Mutating a nanobody against a bacterial translation elongation factor-like protein

The target was a translation elongation factor-like protein from bacteria.

Target sequence: MAEEQVAVIVKFFAKPSVAALEVTNGTINKGDLLRYKGHTTDFAEEISSMEIDNESVDDVKAGDLVGVKVKERVREGDKVYKVSE

Starting nanobody sequence: EVQLVESGGGVVQPGRSLRLSCAASGFTVSEDSMHWVRQAPGKGLEWIGNIMPGGTKYYNPSLKSLVTISRDDSTNTLYLQMNSLRAEDTAIYYCARRYVDDEEPEFRTYWGKGTLVTVSS

This is the structural model for those sequences.
């Protein structure tokens, strides 16, 4: 399994379980498998929905700030990897 | 009121270096992720890179060897150093603030007005 860092966590909103991701490299597409890694964080999840400015998008690229629903808490500074084979 | 004012653009010869500035007001540049983005004539926006609140920097891989982003918190100013400029670097250069609300998943991008860099012999 290959992993490439594509984003970093800027903030987590606990009530809606949404993470703000700042994309720093490459692209993220709907359906990609993402791994979230940090001091208290290590899980993987397929990305099913992404929003920029409250609008659904199917892909994002380096420089985008995107909201993503996540199944577990993440923390600021956690790294996000795109998992591929 | 949030304002971002870029400066330092102009006409430069190929091979030269140029430093752009982005003076910020209405917020502290270390509070949020700050970005440089450019738009060449007839092209879309091209992300150059950012600097995170903690100081970590990320760059577009195609530009990484040519640019350096820095921030001076005492003057509330963001900088872009560009080296070995080429005609293809001709563009309007924008700084941008990526704001994320403290409580709600609300995001906002504040853009400067841009500064034109023309690389011409």
């Amino acid at each position: 399994m290959a992993e490439e860092q594509v984003a970093v966590i800027v903030k987590f909103f606990a009530k809606p379980s949404v993470a703000a991701l700042e994309v720093t490299n490459g692209t993220i597409n709907k359906g990609d498998l993402l791994r979230y890694k940090g001091h208290t964080t290590d899980f993987a999840e397929e990305i099913s929905s992404m929003e920029i400015d409250n609008e659904s998008v199917d892909d994002v690229k380096a420089g985008d700030l995107v909201g993503v629903k996540v199944k577990e808490r993440v923390r600021e500074g956690d790294k996000v990897y795109k998992v591929s084979e | 009121e949030v304002q971002l004012v870029e400066s330092g653009g102009g006409v430069v010869q190929p091979g030269r270096s140029l430093r752009l500035s982005c003076a910020a007001s209405g917020f502290t540049v270390s509070e949020d992720s700050m970005h440089w983005v450019r738009q060449a004539p007839g092209k879309g926006l091209e992300w150059i890179g950012n600097i995170m609140p903690g100081g970590t920097k990320y760059y577009n891989p195609s530009l990484k060897s040519l640019v350096t982003i820095s921030r001076d918190d005492s003057t509330n100013t963001l900088y872009l150093q560009m080296n070995s400029l080429r005609a293809e670097d001709t563009a309007i250069y924008y700084c941008a603030r990526r704001y994320v609300d403290d409580e709600e998943p609300e995001f906002r991008t504040y853009w400067g007005k841009g500064t034109l860099v023309t690389v011409s012999s």

All structures and binding outcomes here were computed predictions of the interface and its quality, with no experiment behind them.

Mutant 1. Versus the starting design, p.Phe107Met in the nanobody's CDR3 (numbered sequentially along the chain) was predicted to bind about equally well. Phe107 had rested against target Phe13, Ala20, Leu65, Val66 and Gly67, and methionine still reached Ala20, Leu65 and Gly67. A long, flexible side chain apparently covered enough of this nonpolar strand surface to stand in for the ring. With nothing gained, phenylalanine stayed.

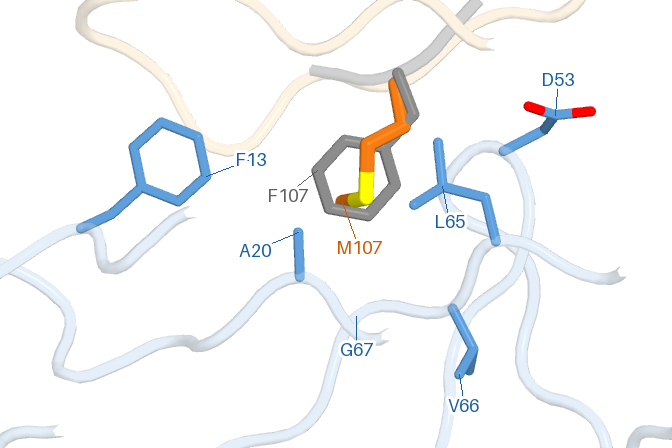
Close-up of p.Phe107Met, with the old side chain in gray, the new one in orange, and target Phe13, Ala20, Asp53, Leu65, Val66 and Gly67 in blue. Here and below, any dashes link polar atoms that lie close in one sampled model; the description keeps to bonds found in a majority of the models.

Mutant 2. In the prediction, the CDR2 mutant p.Tyr58Thr seemed to bind far less strongly than the starting design. Tyr58 had leaned on target Thr24, whereas the threonine mutant could not be placed reliably on the target. Threonine was probably too short to span the gap that the aromatic ring had filled, and the mutation was dropped.

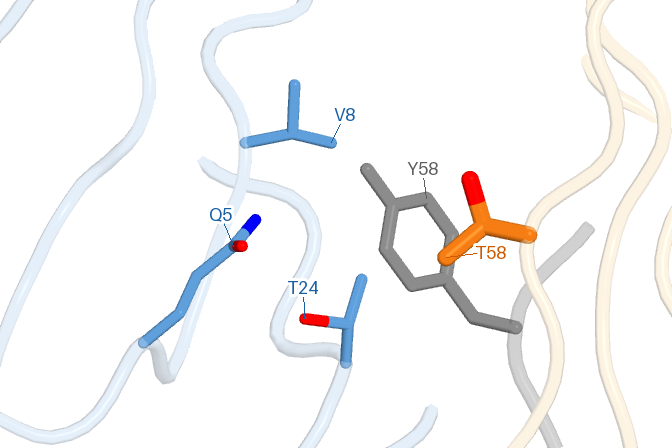
The p.Tyr58Thr site with target Gln5, Val8 and Thr24.

Mutant 3. The binder bearing p.Pro105Val in CDR3 was expected to engage the target less tightly than the starting design did. Proline had fitted against target Phe13, Pro16 and Val18, but valine met only Phe13. Binder Asn50 gained a hydrogen bond to target Glu22, while binder His35 lost its packing there. Proline's ring may have helped shape the loop, and it was retained.

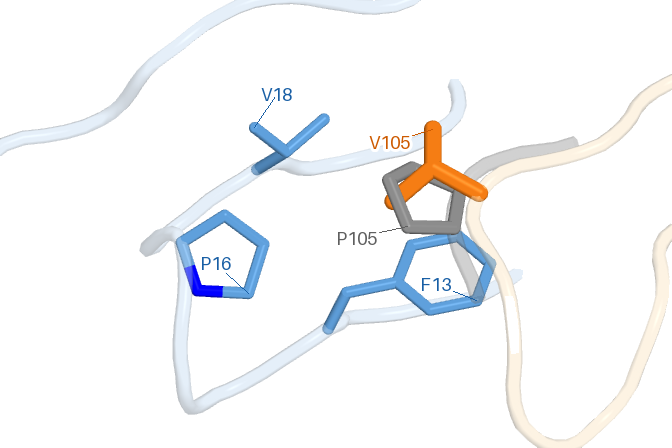
The p.Pro105Val site with target Phe13, Pro16 and Val18.

Mutant 4. According to the model, p.Arg98Gln in CDR3 likely diminished binding. Like arginine, glutamine hydrogen-bonded to the backbone of target Gly63 and lay against Leu65, and binder Asn50 gained a hydrogen bond to target Glu22. These contacts did not explain the decline. One possibility was the loss of positive charge near the target's acidic Glu22 and Asp64. The mutation was discarded.

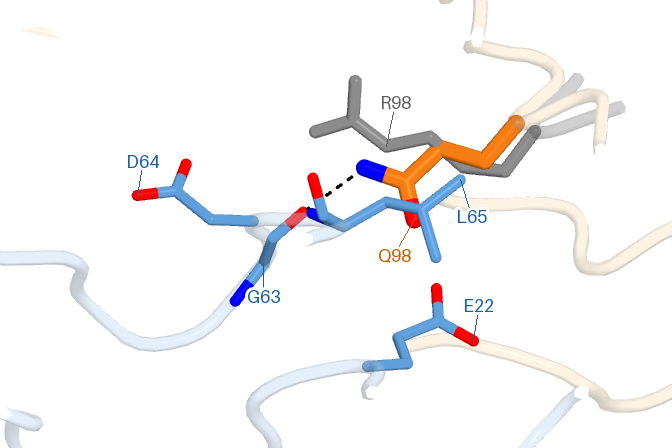
The p.Arg98Gln site with target Glu22, Gly63, Asp64 and Leu65.

Mutant 5. When p.Tyr99Phe was introduced into CDR3 of the starting design, predicted binding held steady. Either ring only grazed target Leu65. The two residues differ by a hydroxyl group, so that group probably contributed little at this peripheral position. The starting design remained the best design so far.

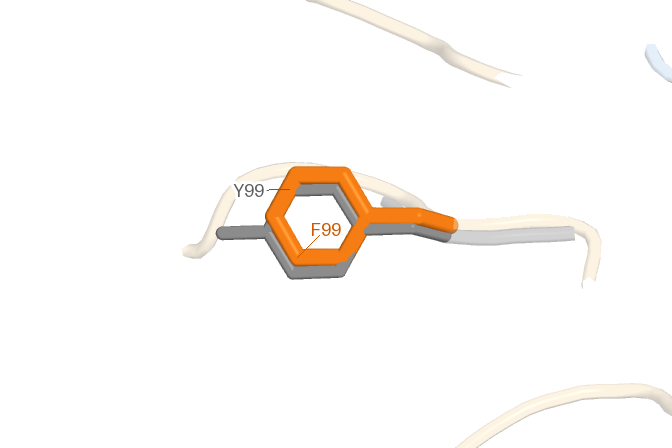
The p.Tyr99Phe site, with no target residue near enough to be drawn.

Mutant 6. Versus the best design so far, p.Arg98Asn in CDR3 was predicted to bind far worse. Arginine had reached the target's Gly63 backbone and Leu65, but with asparagine no dependable binding arrangement emerged. Asparagine is neutral like glutamine and shorter still, which suggested that losing reach compounded the loss of charge. It was not kept.

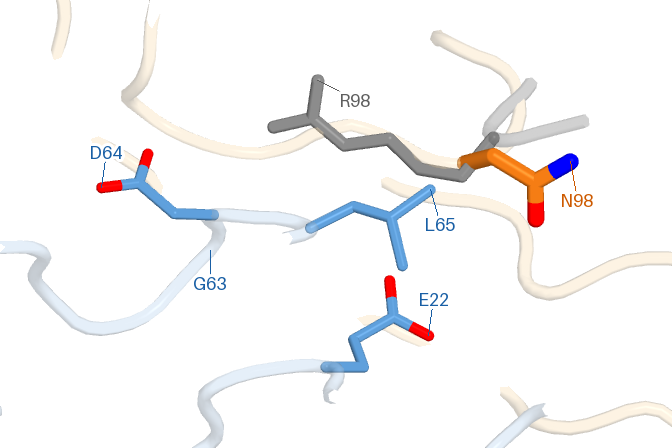
The p.Arg98Asn mutant laid onto the earlier design's pose, with target Glu22, Gly63, Asp64 and Leu65.

Mutant 7. As modelled, the CDR3 mutant p.Arg98Lys seemed to bind more strongly than the best design so far. Lysine preserved the hydrogen bond to the target's Gly63 backbone and the contact with Leu65, and binder Asn50 gained a hydrogen bond to target Glu22. That bond had also appeared with glutamine, so it could not be the whole explanation. Lysine perhaps supplied length and positive charge with a tip that fitted more easily than arginine's. The mutation was carried forward.

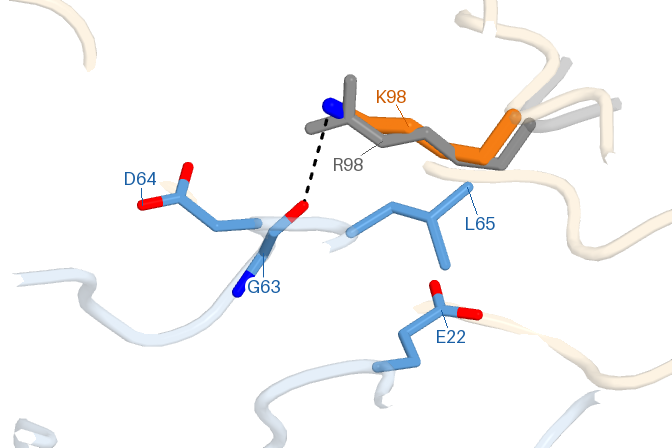
The p.Arg98Lys site with target Glu22, Gly63, Asp64 and Leu65.

Mutant 8. The binder bearing p.Asn50Tyr in CDR2 was predicted to engage the target far less tightly than the best design so far, which now carried Lys98. Asparagine's hydrogen bond to target Glu22 gave way to simple packing by the ring, although binder Phe107 picked up contact with target Phe13. Crowding a carboxylate while removing its polar partner was probably costly, and Asn50 stayed.

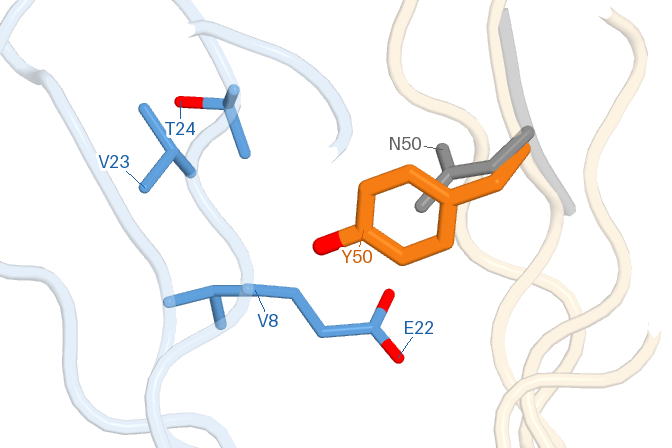
The p.Asn50Tyr site with target Val8, Glu22, Val23 and Thr24.

Mutant 9. From what the model indicated, p.Asp102Pro in CDR3 likely had little effect on binding. Aspartate had formed a salt bridge with target Lys11, whereas proline merely brushed Lys11 and Phe13. Salt bridges open to water often contribute little, which may have been the case here, or a stiffer loop may have offset the loss. The mutation was not adopted.

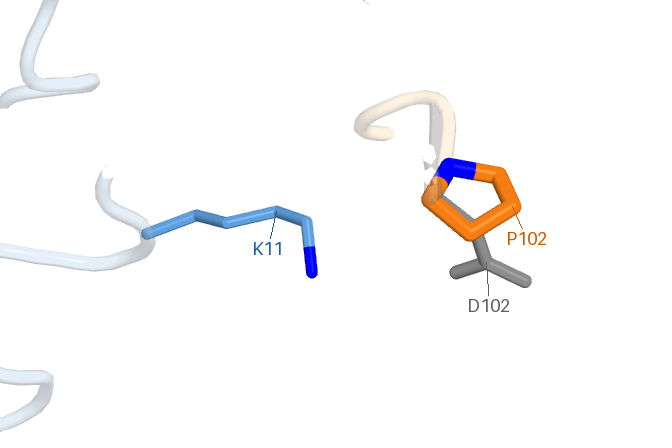
The p.Asp102Pro site with target Lys11.

Mutant 10. When p.Pro105Trp was introduced into CDR3 of the best design so far, computed binding declined. Tryptophan maintained contact with target Phe13 and Pro16 but lost Val18. As with valine, being hydrophobic was apparently not enough to replace proline's compact shape and backbone constraint, so Pro105 remained.

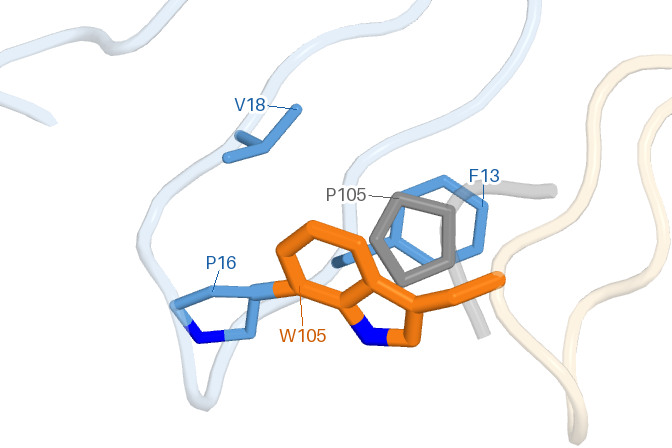
The p.Pro105Trp site with target Phe13, Pro16 and Val18.

Mutant 11. Versus the best design so far, p.Arg108Asn in CDR3 was expected to bind far worse. Arg108 had made only glancing contact with target Asp53, yet the mutant yielded no trustworthy model of the complex. So light a contact did not account for so large an effect. Arginine might have attracted the aspartate from a distance or supported the loop's conformation, and it was left in place.

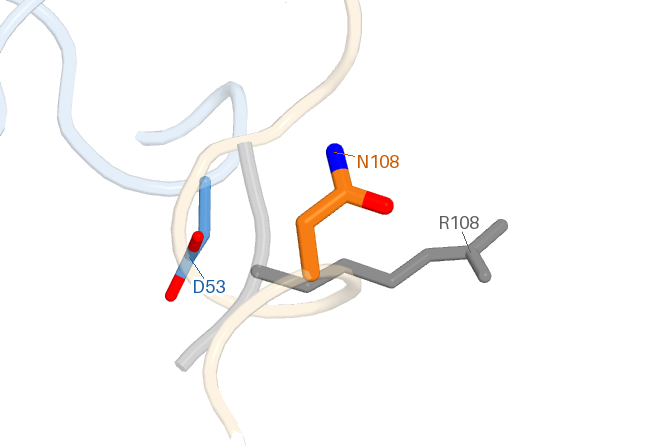
The p.Arg108Asn mutant laid onto the earlier design's pose, with target Asp53.

Mutant 12. In the model, the CDR3 mutant p.Arg108His appeared to bind less strongly than the best design so far. Histidine skimmed target Asp53 just as arginine had, but binder Val100 lost contact with target Leu65, and binder Pro105 with target Val18. These losses hinted that Arg108 helped position the rest of CDR3. Histidine is mostly uncharged, so charge may also have mattered, as with asparagine. The mutation was set aside.

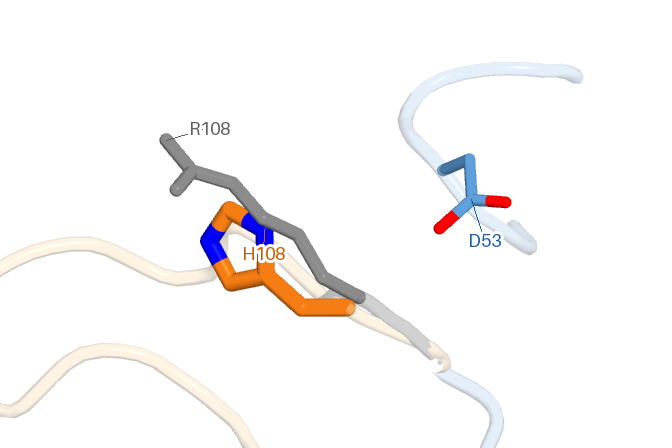
The p.Arg108His site with target Asp53.

Mutant 13. The binder bearing p.His35Leu in CDR1 was computed to engage the target far less tightly than the best design so far. Histidine had hydrogen-bonded to target Glu22 and nestled against Glu22 and Gly63, while leucine touched only Gly63. New contacts from binder Met52 to target Glu22 and from binder Phe107 to target Phe13 did not compensate. As at position 50, depriving the carboxylate of a hydrogen bond was the likely cause, and His35 was kept.

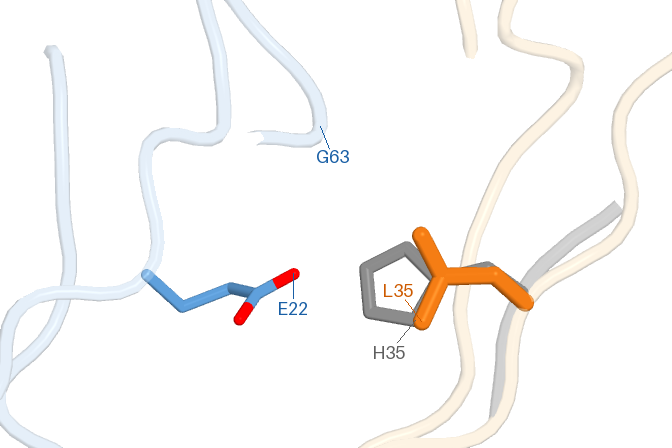
The p.His35Leu site with target Glu22 and Gly63.

Mutant 14. The model suggested that p.Pro105Leu in CDR3 likely diminished binding by a wide margin relative to the best design so far. Leucine met target Phe13 and Pro16 but, unlike proline, missed Val18. Tryptophan had done the same at a smaller cost, so the contacts left the size of this drop unexplained. The result again pointed to a shaping role for proline, which stayed.

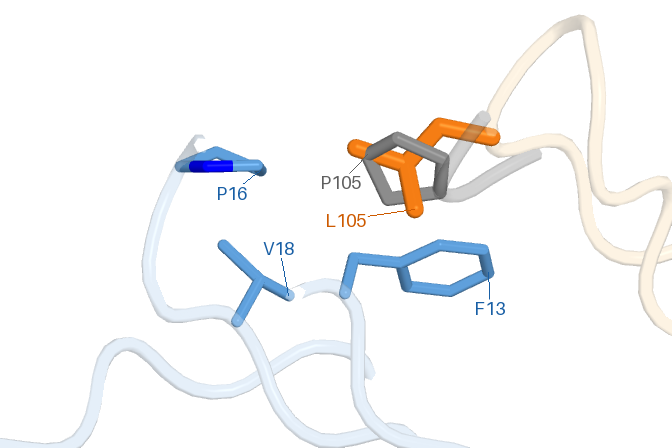
The p.Pro105Leu site with target Phe13, Pro16 and Val18.

Mutant 15. When p.Asp101Trp was introduced into CDR3 of the best design so far, predicted binding fell sharply. Asp101 had hydrogen-bonded through its backbone to target Lys11, and the mutant's position on the target was too uncertain to interpret. Even a backbone bond can depend on its side chain: bulky tryptophan may have distorted the loop, or removed a helpful negative charge near the lysine. The mutation was rejected.

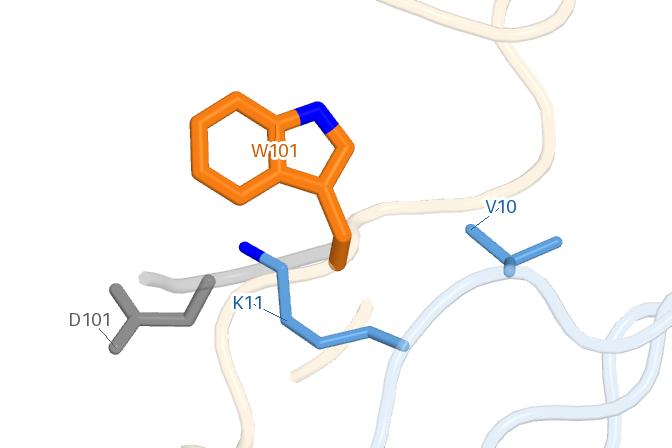
The p.Asp101Trp mutant laid onto the earlier design's pose, with target Val10 and Lys11.

Mutant 16. By prediction, the CDR2 mutant p.Met52Phe seemed to bind far more strongly than the best design so far. Methionine had contacted only target Val8, whereas phenylalanine spread across Val8, Glu22 and Thr24. Binder Tyr58 also gained a hydrogen bond and packing with target Gln5, and binder Lys98 came to lie against target Glu22. The flat, rigid ring probably filled this stretch of strand surface better and settled its neighbours, while leaving the hydrogen bonds to Glu22 intact. The mutation was carried forward alongside Lys98.

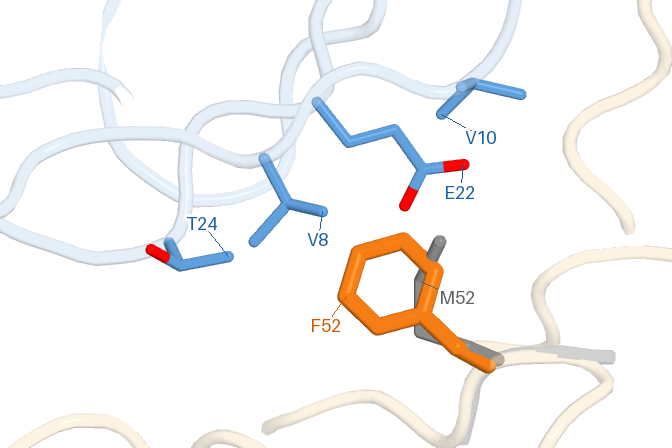
The p.Met52Phe site with target Val8, Val10, Glu22 and Thr24.

Mutant 17. The binder bearing p.Phe107Leu in CDR3 was predicted to engage the target far less tightly than the best design so far, now carrying Phe52 and Lys98. Phe107 had covered target Ala20, Leu65, Val66 and Gly67. Leucine held no consistent contact, and the nanobody shifted on the target. Methionine had been tolerated, albeit in the starting design, so shorter, branched leucine probably lacked the reach or shape for this patch. Phe107 was retained.

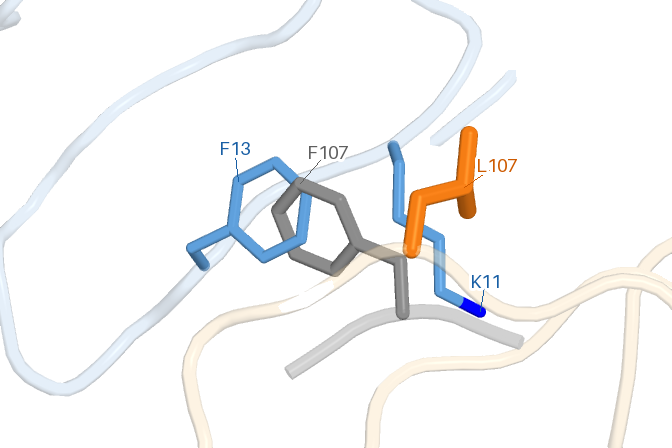
The p.Phe107Leu site, with the old binder laid onto the new pose beside target Lys11 and Phe13.

Mutant 18. Going by the model, p.Pro105Ile in CDR3 likely diminished binding compared with the best design so far. In that design proline contacted only target Phe13. Isoleucine added target Pro16, but binder Val100 lost its contact with target Ala20. A local gain paired with a loss elsewhere fitted the idea that proline mattered for loop geometry. The mutation was dropped.

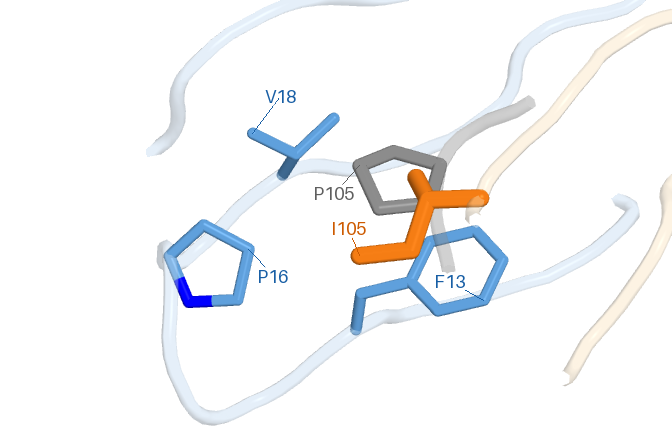
The p.Pro105Ile site with target Phe13, Pro16 and Val18.

The best design overall combined p.Met52Phe and p.Arg98Lys. It was predicted to bind far better than the starting nanobody, and its interface was modelled with confidence.

Final nanobody sequence: EVQLVESGGGVVQPGRSLRLSCAASGFTVSEDSMHWVRQAPGKGLEWIGNIFPGGTKYYNPSLKSLVTISRDDSTNTLYLQMNSLRAEDTAIYYCARKYVDDEEPEFRTYWGKGTLVTVSS

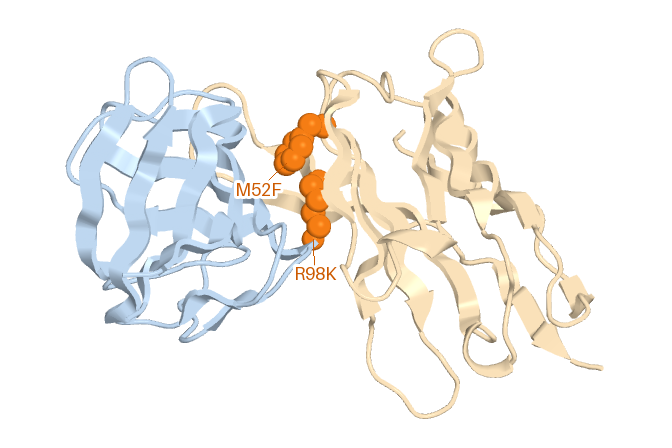
The whole final complex, with the target in pale blue, the nanobody in pale orange, and the side chains from p.Met52Phe and p.Arg98Lys as orange spheres.

Taken together, the predictions favored a binder that surrounded target Glu22 with hydrogen-bond donors, here Ser33, His35 and Asn50. Beside them, binder position 98 did best with a long, positively charged side chain reaching the target's Gly63 backbone and Leu65, and lysine was preferred to arginine.

Around that polar centre, the predictions favored broad aromatic and nonpolar coverage. Binder Phe52 and Tyr58 lay over target Val8 and Thr24, with Tyr58 also bonding to Gln5. Binder position 107 needed to reach target Ala20, Leu65 and Gly67, as phenylalanine did, and methionine too in the starting design. The binder's framework Trp47 covered target Thr24, Ala62 and Gly63, and its Val100 sat among target Val10, Lys11, Phe13, Ala20 and Leu65. Like Ser33, these residues were never mutated, so their importance was inferred from contacts alone.

The predictions argued against trading hydrogen bonds to target Glu22 for nonpolar bulk, and against threonine at binder position 58, neutral amides at 98 or leucine at 107. They also favored keeping the binder's Asp101, Pro105 and Arg108, which perhaps held CDR3 in shape despite their modest contacts. Only little changed on removing the hydroxyl of binder Tyr99 or the salt bridge of binder Asp102, so neither appeared essential against this target.